# Mutating a minibinder against an archaeal phosphatase domain

The target is a phosphotyrosine protein phosphatase I domain-containing protein from Euryarchaeota, and the binder is a 66-residue minibinder. Every structure and change in binding described here is a prediction, with nothing measured.

Target sequence: MCLRGGMVKIAFVCVENAGRSVMAAAFARAWAPQGVEILSGGTLPAESVNPTVVEAMREVGIDVSRERPRRVGPADLTDCDVVVTMGCAAGDVCPARFRGDARDWVLPDPKGRPIEEVRRIRDEIERRVRDLLRAMAPAAKRRM

Starting design: QRLSKAEVFKIRQIFPYIGARADEMYKNGASVEELEELVRDYAEIKNEPGVEEEAERLLAEIRKLQ

Predicted complex (target, then binder):
Amino acid sequence: MCLRGGMVKIAFVCVENAGRSVMAAAFARAWAPQGVEILSGGTLPAESVNPTVVEAMREVGIDVSRERPRRVGPADLTDCDVVVTMGCAAGDVCPARFRGDARDWVLPDPKGRPIEEVRRIRDEIERRVRDLLRAMAPAAKRRM
Amino acid sequence: QRLSKAEVFKIRQIFPYIGARADEMYKNGASVEELEELVRDYAEIKNEPGVEEEAERLLAEIRKLQ
Repeated sequence: MCLRGGMVKIAFVCVENAGRSVMAAAFARAWAPQGVEILSGGTLPAESVNPTVVEAMREVGIDVSRERPRRVGPADLTDCDVVVTMGCAAGDVCPARFRGDARDWVLPDPKGRPIEEVRRIRDEIERRVRDLLRAMAPAAKRRM
Repeated sequence: QRLSKAEVFKIRQIFPYIGARADEMYKNGASVEELEELVRDYAEIKNEPGVEEEAERLLAEIRKLQ
């Protein structure tokens, strides 16, 4: 059996790394097959994860309360296969010669929204994460 | 057909994440068919032999309770 040449690396980036990118990365970790590495970060990180996001994620069995927002920039993303931006500009985060797949997801910022709206944002993020990971599965099957 | 509490409990024992999603679906009046689709999608995306086997076993158990 031929070993795969490398790990697939996906980054989820928003402004504060306290809502959208936290939820996206958490879902990606829950759904992804082995061999997928998940990074999340922000261009201007908050001090902590949004408490309403923590609550919304706990409802679906994921504890993000101990996640710590972190800054990411182009140097952190050079080896990523996929970079997903949510509310920040790709030009601010992707390397100038980024060869991977850069995508932008237009999603509301959960900051300051009631839990009912955060739940809708959460569910849309999960759907997009599932679609992203499903699109990768045919390539993985061909290598086996 | 609507999800039952027994079905949610069984799923939580085997797939904690999917079980939490199933509990939310139960609260919203989701059907057993919707839950089965979720379980199948999870197994497909994970794409791991052990997960596929557990998902089929779980679905068979749910059908026996019907």

The binder meets the target with two helices and a loop. On its first helix, Y17 nestles among target F27, A30, W31 and I62, while A20 and R21 rest on target V60. Binder R21 and E24 form salt bridges with target E126 and R122, respectively.

Binder I18 touches target W31, as do L38, Y42 and I45 from the second helix. Nearby, binder D41 pairs with target R130 and R134, and binder Y42, K46 and E48 hydrogen-bond to the target backbone. This design is our first lead, and each variant is built on the current lead and compared with it.

## 1. Y17Q, E24D, K46S

Consider Y17Q, E24D and K46S, which together leave predicted binding about the same. The lead stays.

Glutamine gives up the tyrosine's packing and its hydrogen bonds to target W31 and E126. Serine loses the lysine's bonds to the backbone of target A30 and A32. Aspartate still pairs with target R122, touches V60 and no longer sits near D123. Less repulsion might offset some of the losses, but the contacts don't fully explain the tie.

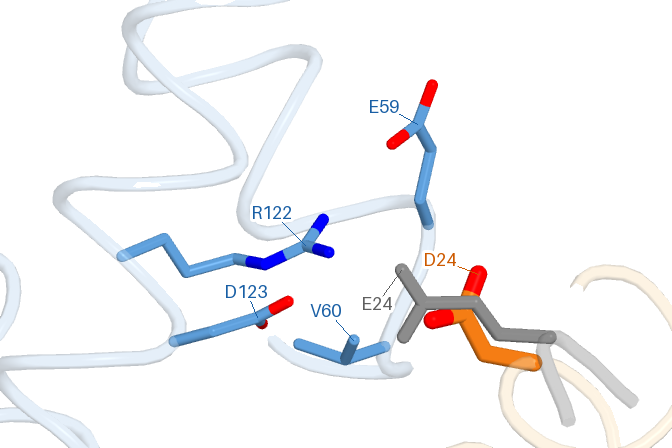
E24D beside target E59, V60, R122 and D123, with the old side chain gray, the new one orange and target residues blue. Here and below, any dashes link polar atoms that lie close in one sampled model; the text follows the consensus of the predictions, so the two can differ.

## 2. Y42F, K46Y, E61I

Y42F, K46Y and E61I are expected to weaken binding sharply, so we keep the lead.

No reliable complex emerges, leaving only the old contacts to reason from. Phenylalanine lacks the hydroxyl that binder Y42 can offer the backbone of target A30, and K46Y puts a ring where lysine bonded to the same stretch. Losing both links may be the problem. Binder E61 had no lasting contact.

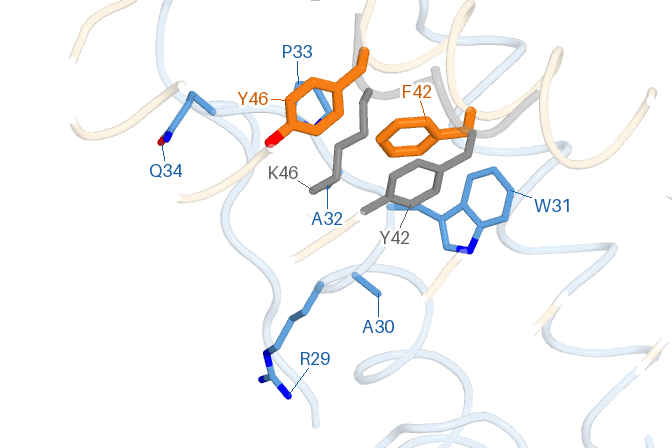
K46Y and Y42F near target A30, W31 and A32.

## 3. A20N, E24Y, Y42E

For binding to the target, A20N, E24Y and Y42E are predicted to be very harmful, and are dropped.

The binder's placement becomes uncertain. Y42E swaps a ring lying against target W31 for a charge, A20N puts a polar group by target V60, and E24Y removes the salt bridge to target R122. Any of these could contribute.

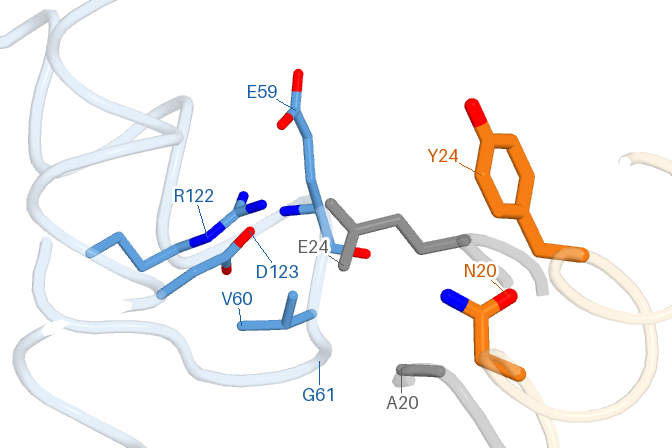
E24Y and A20N, overlaid on the lead's pose, near target V60 and R122.

## 4. R21M, L38G, K46E

Consider R21M, L38G and K46E, which make predicted binding much worse. None is kept.

There is no trustworthy pose, but the chemistry offers clues. Methionine cannot pair with target E126, glycine has no side chain to cover target W31, and glutamate cannot donate hydrogen bonds to the target backbone as lysine can.

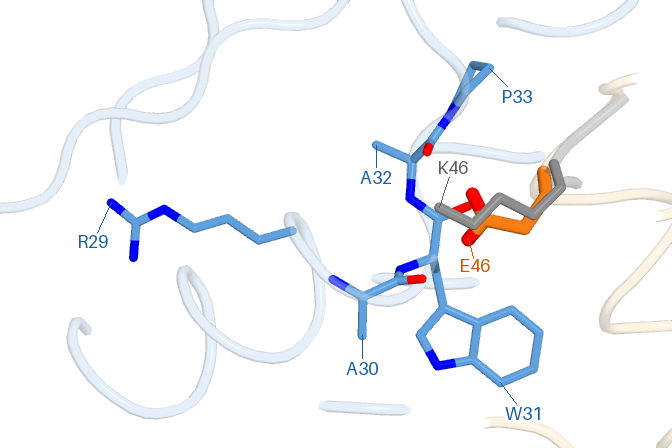
K46E, overlaid on the lead's pose, near target A30 and A32.

## 5. E24R, E44T, E48T

E24R, E44T and E48T are expected to leave binding roughly as is, and the lead is unchanged.

Binder position 24 sits between opposite charges. Arginine gains a salt bridge with target E59 but now faces target R119 and R122, apparently trading one repulsion for another. Neither threonine holds a contact, so binder E48's hydrogen bond to the backbone of target Q34 looks dispensable here.

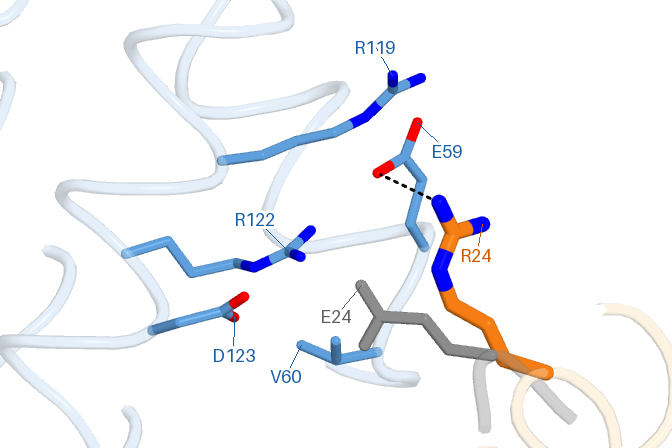
E24R among target E59, R119, R122 and D123.

## 6. A20K, D41E, K46A

For binding to the target, A20K, D41E and K46A are harmful in the prediction, so the lead holds.

The longer acid at 41 still bridges target R130 and R134. Lysine at 20 touches target G61 instead of V60, and alanine at 46 loses the backbone bonds. Binder Y17 also loses its hydrogen bond to target W31, and binder E24 its bridge to target R122, suggesting a shift of the first helix.

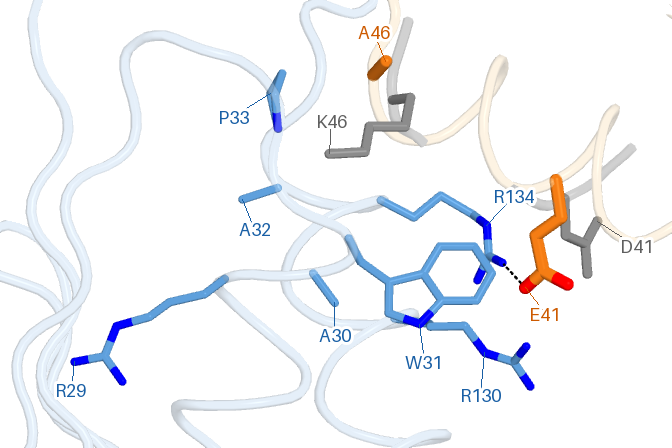
D41E and K46A with target A30, A32, R130 and R134.

## 7. R21L, K46E, E48D

Consider R21L, K46E and E48D, which greatly weaken predicted binding and are discarded.

No dependable pose is found. As in variant 4, the binder loses the arginine that pairs with target E126 and gains an acid beside the target backbone, this time with L38 intact. The shorter E48D may also fall short of target Q34.

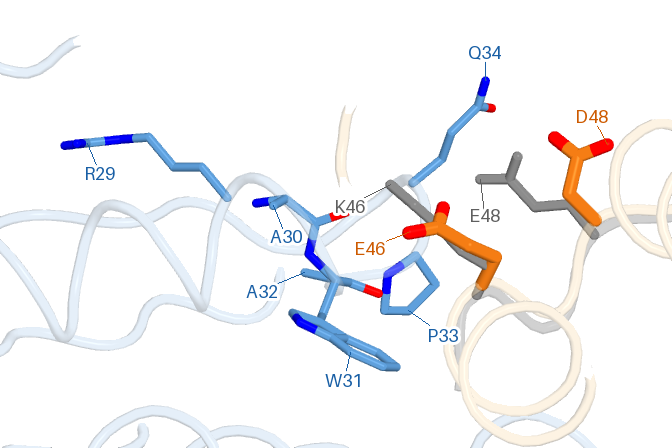
K46E and E48D, overlaid on the lead's pose, along target A30 to Q34.

## 8. R21W, E44I, I45W

R21W, E44I and I45W are expected to weaken binding severely. The lead remains.

Binder I45 fits among target W31, R130, L133 and R134, where tryptophan may be too bulky. R21W also removes a salt bridge, while binder E44 only grazed target R134. Without a credible pose, crowding remains a guess.

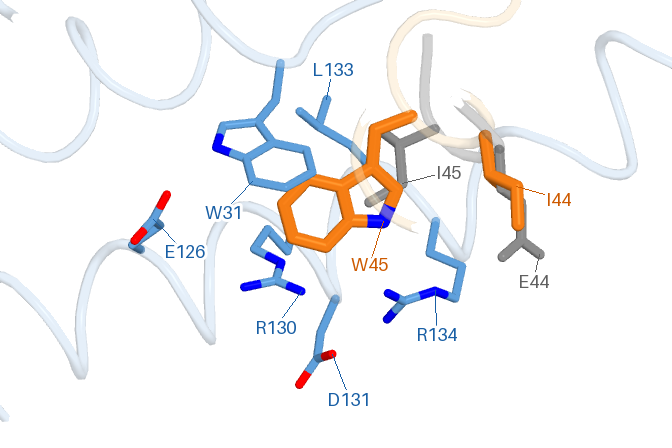
I45W and E44I, overlaid on the lead's pose, near target W31, L133 and R134.

## 9. R21Y, Y42F, I45Q

For binding to the target, R21Y, Y42F and I45Q are predicted to be highly damaging, and we pass them over.

The complex is again uncertain. The mutations remove the charge facing target E126, take away the hydroxyl near target A30, and put a polar amide against target W31 and L133. Their effects cannot be separated.

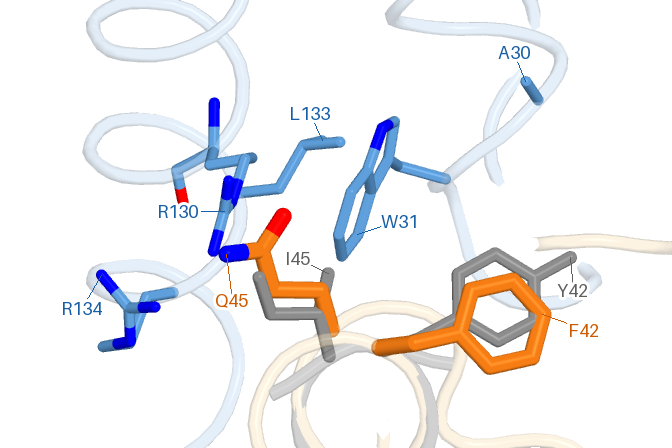
I45Q and Y42F, overlaid on the lead's pose, near target A30, W31 and L133.

## 10. R21W, L38W, N47E

Consider R21W, L38W and N47E, which worsen predicted binding. The lead stands.

Tryptophan 21 spreads over target F27, V60, D123 and E126 but forms no salt bridge. Tryptophan 38 stays on target W31 and hydrogen-bonds to E126, and glutamate 47 touches target M1 as well as K141. Meanwhile, binder Y17 and I18 stop packing against target W31, and Y17 loses its bond to target E126. The big rings seem to gain contacts at their neighbors' expense.

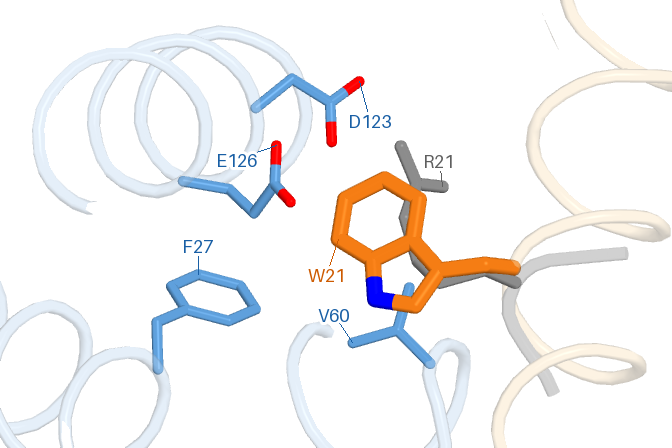
R21W against target F27, V60, D123 and E126.

## 11. D41Y, Y42V, E48L

D41Y, Y42V and E48L are expected to weaken binding greatly, and are left behind.

No convincing pose remains. Tyrosine cannot replace aspartate's charge between target R130 and R134, and valine has neither the ring for target W31 nor a hydroxyl for A30. These seem likelier causes than E48L, since variant 5 tolerated losing that glutamate.

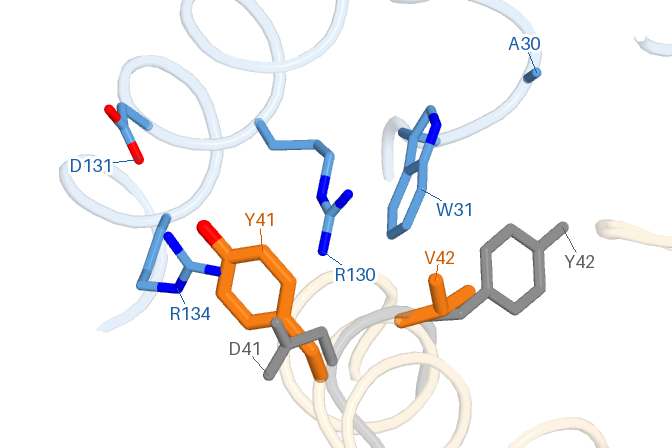
D41Y and Y42V, overlaid on the lead's pose, near target W31, R130 and R134.

## 12. R21H, E24D, I45E

For binding to the target, R21H, E24D and I45E are computed to be very harmful, so the lead stays.

The binder has no reliable placement. E24D was tolerated in variant 1, which points toward the other two. Histidine is a shorter, mostly neutral partner for target E126, and I45E presses a charge against target W31 and L133.

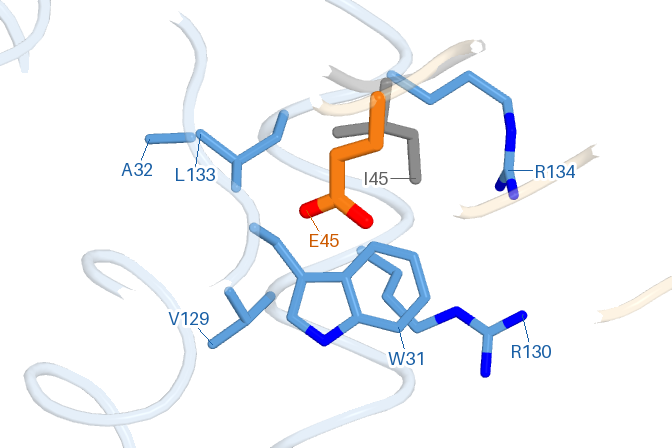
I45E, overlaid on the lead's pose, near target W31, R130, L133 and R134.

## 13. I14V, I18L, R40E

Consider I14V, I18L and R40E, which improve predicted binding. All three carry forward into a new lead.

The contacts don't explain the gain. Binder positions 14 and 40 have no lasting contact before or after, and leucine 18 loses isoleucine's packing on target W31. The mutations might adjust the binder's fold or overall charge, but none can be credited alone.

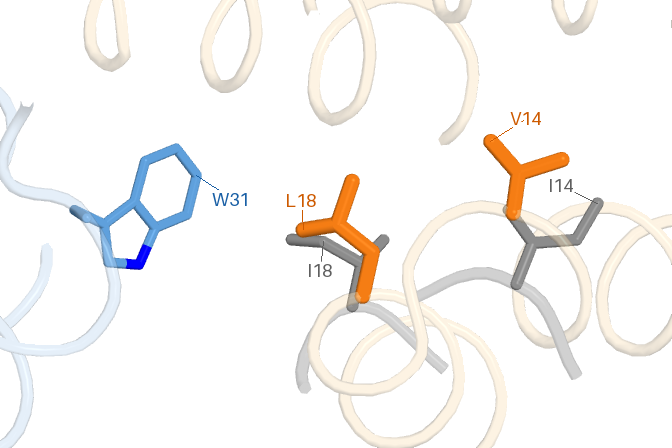
I18L and I14V with target W31.

## 14. Y17I, L38I, E48T

Y17I, L38I and E48T are expected to weaken binding, and are not kept.

Isoleucine 17 touches only target A30, giving up W31, I62 and the tyrosine's hydrogen bonds. Isoleucine 38 still meets target W31, while threonine 48 lets go of target Q34. Binder A20 gains packing on target V60, and binder R21 gains a bridge to target D123 but nears R122. Losing the ring may hurt, though variant 1 tolerated that in different company.

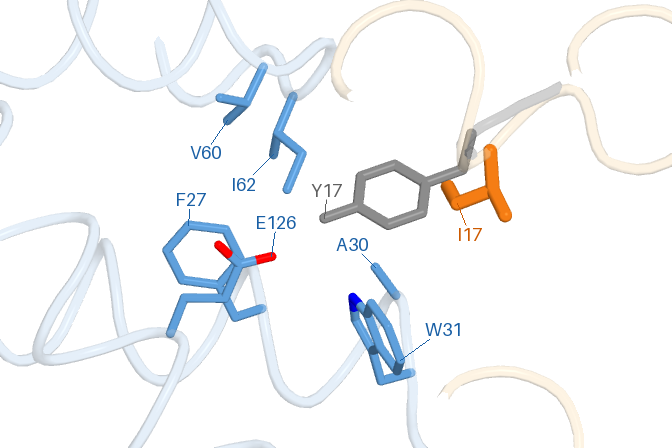
Y17I among target A30, W31, I62 and E126.

## 15. A20W, R21F, K46D

For binding to the target, A20W, R21F and K46D are strongly unfavorable in the prediction. The current lead holds.

No pose can be trusted. Two large rings near target V60 may crowd the interface, and phenylalanine cannot pair with target E126. Aspartate, meanwhile, cannot donate lysine's hydrogen bonds to the backbone of target A30 and A32.

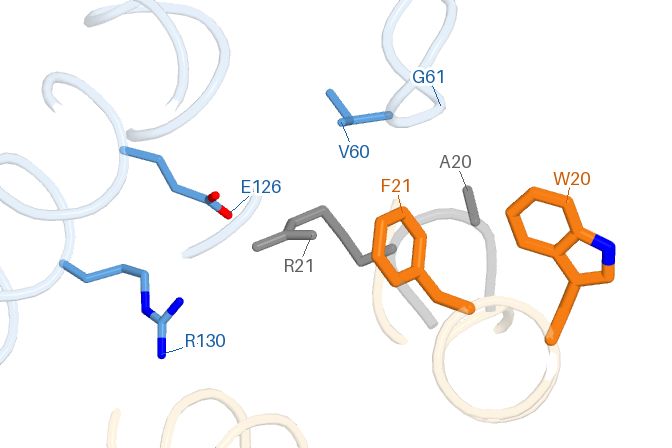
R21F and A20W, overlaid on the lead's pose, near target V60, G61 and E126.

## 16. I11L, R12P, E24Q

Consider I11L, R12P and E24Q, which strengthen predicted binding. This variant becomes the current lead.

Glutamine still rests on target V60 but gives up the bridge to R122. A neutral residue may suit this patch of mixed charges. Binder positions 11 and 12 lie in a loop with no lasting target contact, though proline could stiffen it. Elsewhere, binder Y42 recovers its bond to the backbone of target A30, binder E48 gains packing on target P33, and binder E44 loses packing on target R134. The credit belongs to the set.

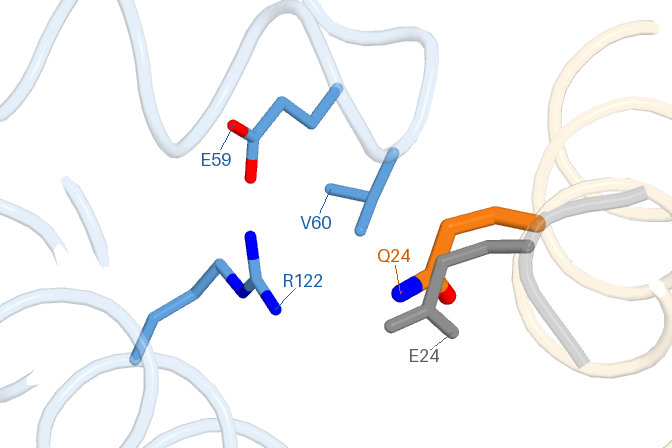
E24Q beside target E59, V60 and R122.

## 17. R21L, Y42S, E44M

R21L, Y42S and E44M are expected to weaken binding substantially, and are set aside.

The pose is uncertain. Leucine and methionine remove salt bridges to target E126 and R134, respectively. Serine keeps a hydroxyl but is probably too short to reach target A30 or cover W31.

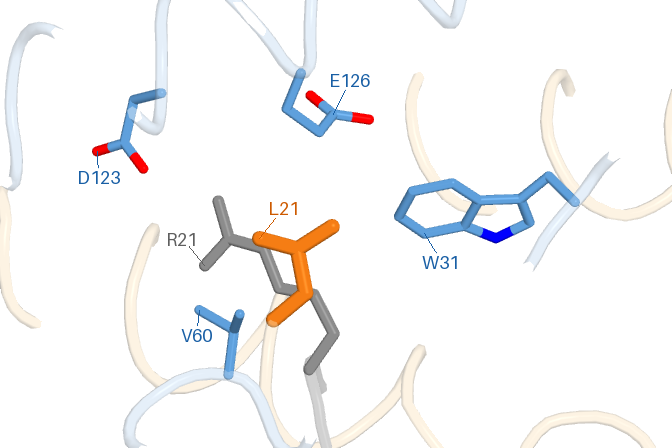
R21L near target W31, V60, D123 and E126.

## 18. F15D, I45R, E54S

For binding to the target, F15D, I45R and E54S are predicted to be very harmful. We keep the current lead.

Arginine 45 still touches target W31, but loses the rest of isoleucine's packing and brings a positive charge near target R134. Binder Y17 gains a hydrogen bond to target W31, while binder Q24 and E48 lose their contacts. I45R is the natural suspect, since binder positions 15 and 54 make no steady contact, though they could affect the fold.

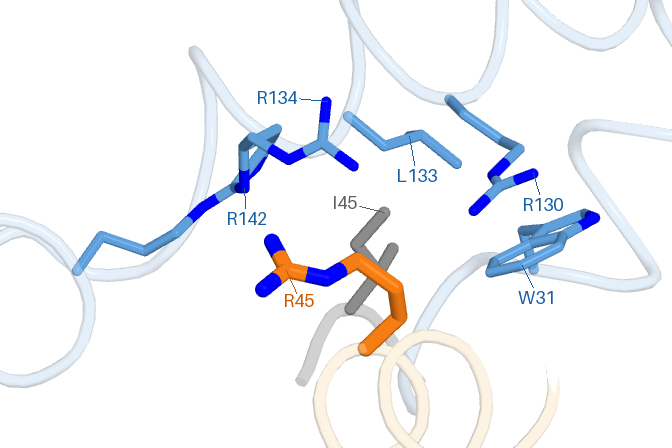
I45R among target W31, R130, L133 and R134.

## 19. Y17E, E37Q, L38F

Consider Y17E, E37Q and L38F, which make predicted binding far worse and are not adopted.

Glutamate 17 loses all the tyrosine's contacts. A negative charge probably suits this hydrophobic patch, beside target E126, less well than the neutral glutamine of variant 1. Phenylalanine 38 still meets target W31, glutamine 37 loses only a glancing touch on target R130, and binder E44 picks up target R142.

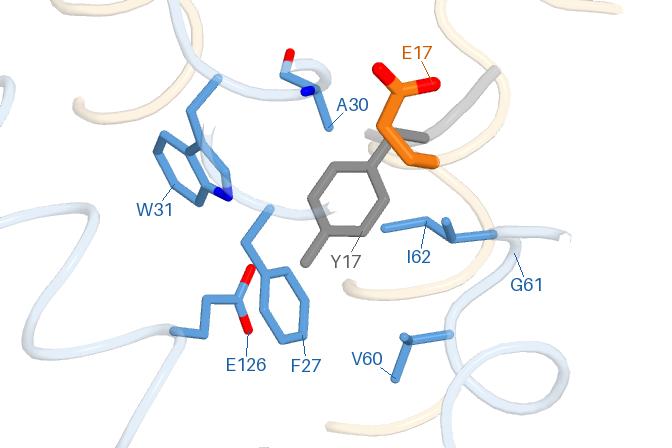
Y17E near target F27, W31, I62 and E126.

## The resulting design

The best design is variant 16, which carries I11L, R12P, I14V, I18L, E24Q and R40E. Its interface is modelled with confidence, and it is predicted to bind far better than the start.

Final design: QRLSKAEVFKLPQVFPYLGARADQMYKNGASVEELEELVEDYAEIKNEPGVEEEAERLLAEIRKLQ

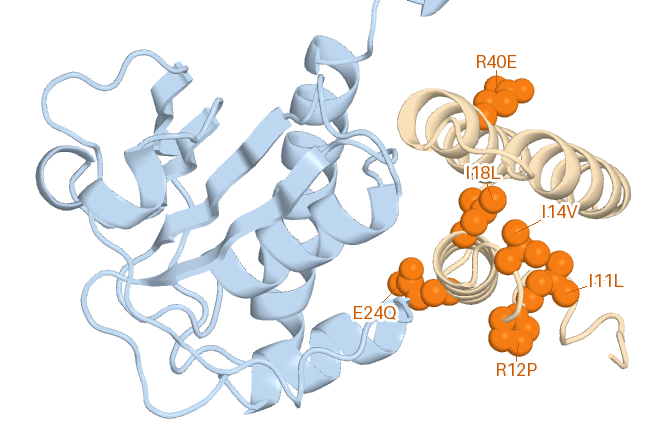
The whole final complex, with the target pale blue, the binder pale orange and side chains that differ from the start as orange spheres.

## What this target wants

The predictions favor surrounding target W31 with binder Y17, L38, Y42 and I45. That means medium-sized aliphatic side chains at 38 and 45, and a tyrosine at 42 that can also bond to the target backbone. Tyrosine looks preferable at 17, although glutamine was tolerated once.

Around that core, they favor binder R21 opposite target E126, and binder D41 opposite target R130 and R134. Every variant replacing binder A20, R21, L38, D41, Y42 or I45 fared worse, though always with other mutations alongside. Binder E44, K46 and E48 add more negotiable polar contacts. Position 24 accepts either charge, with neutral glutamine in the best design.

The predictions discourage larger residues at binder position 20, rings at 21, bulk or polarity at 45, and acids at 17 or 46. Both gains left Y17, R21, L38, D41, Y42 and I45 in place, and came with changes at the edge of the interface or away from it.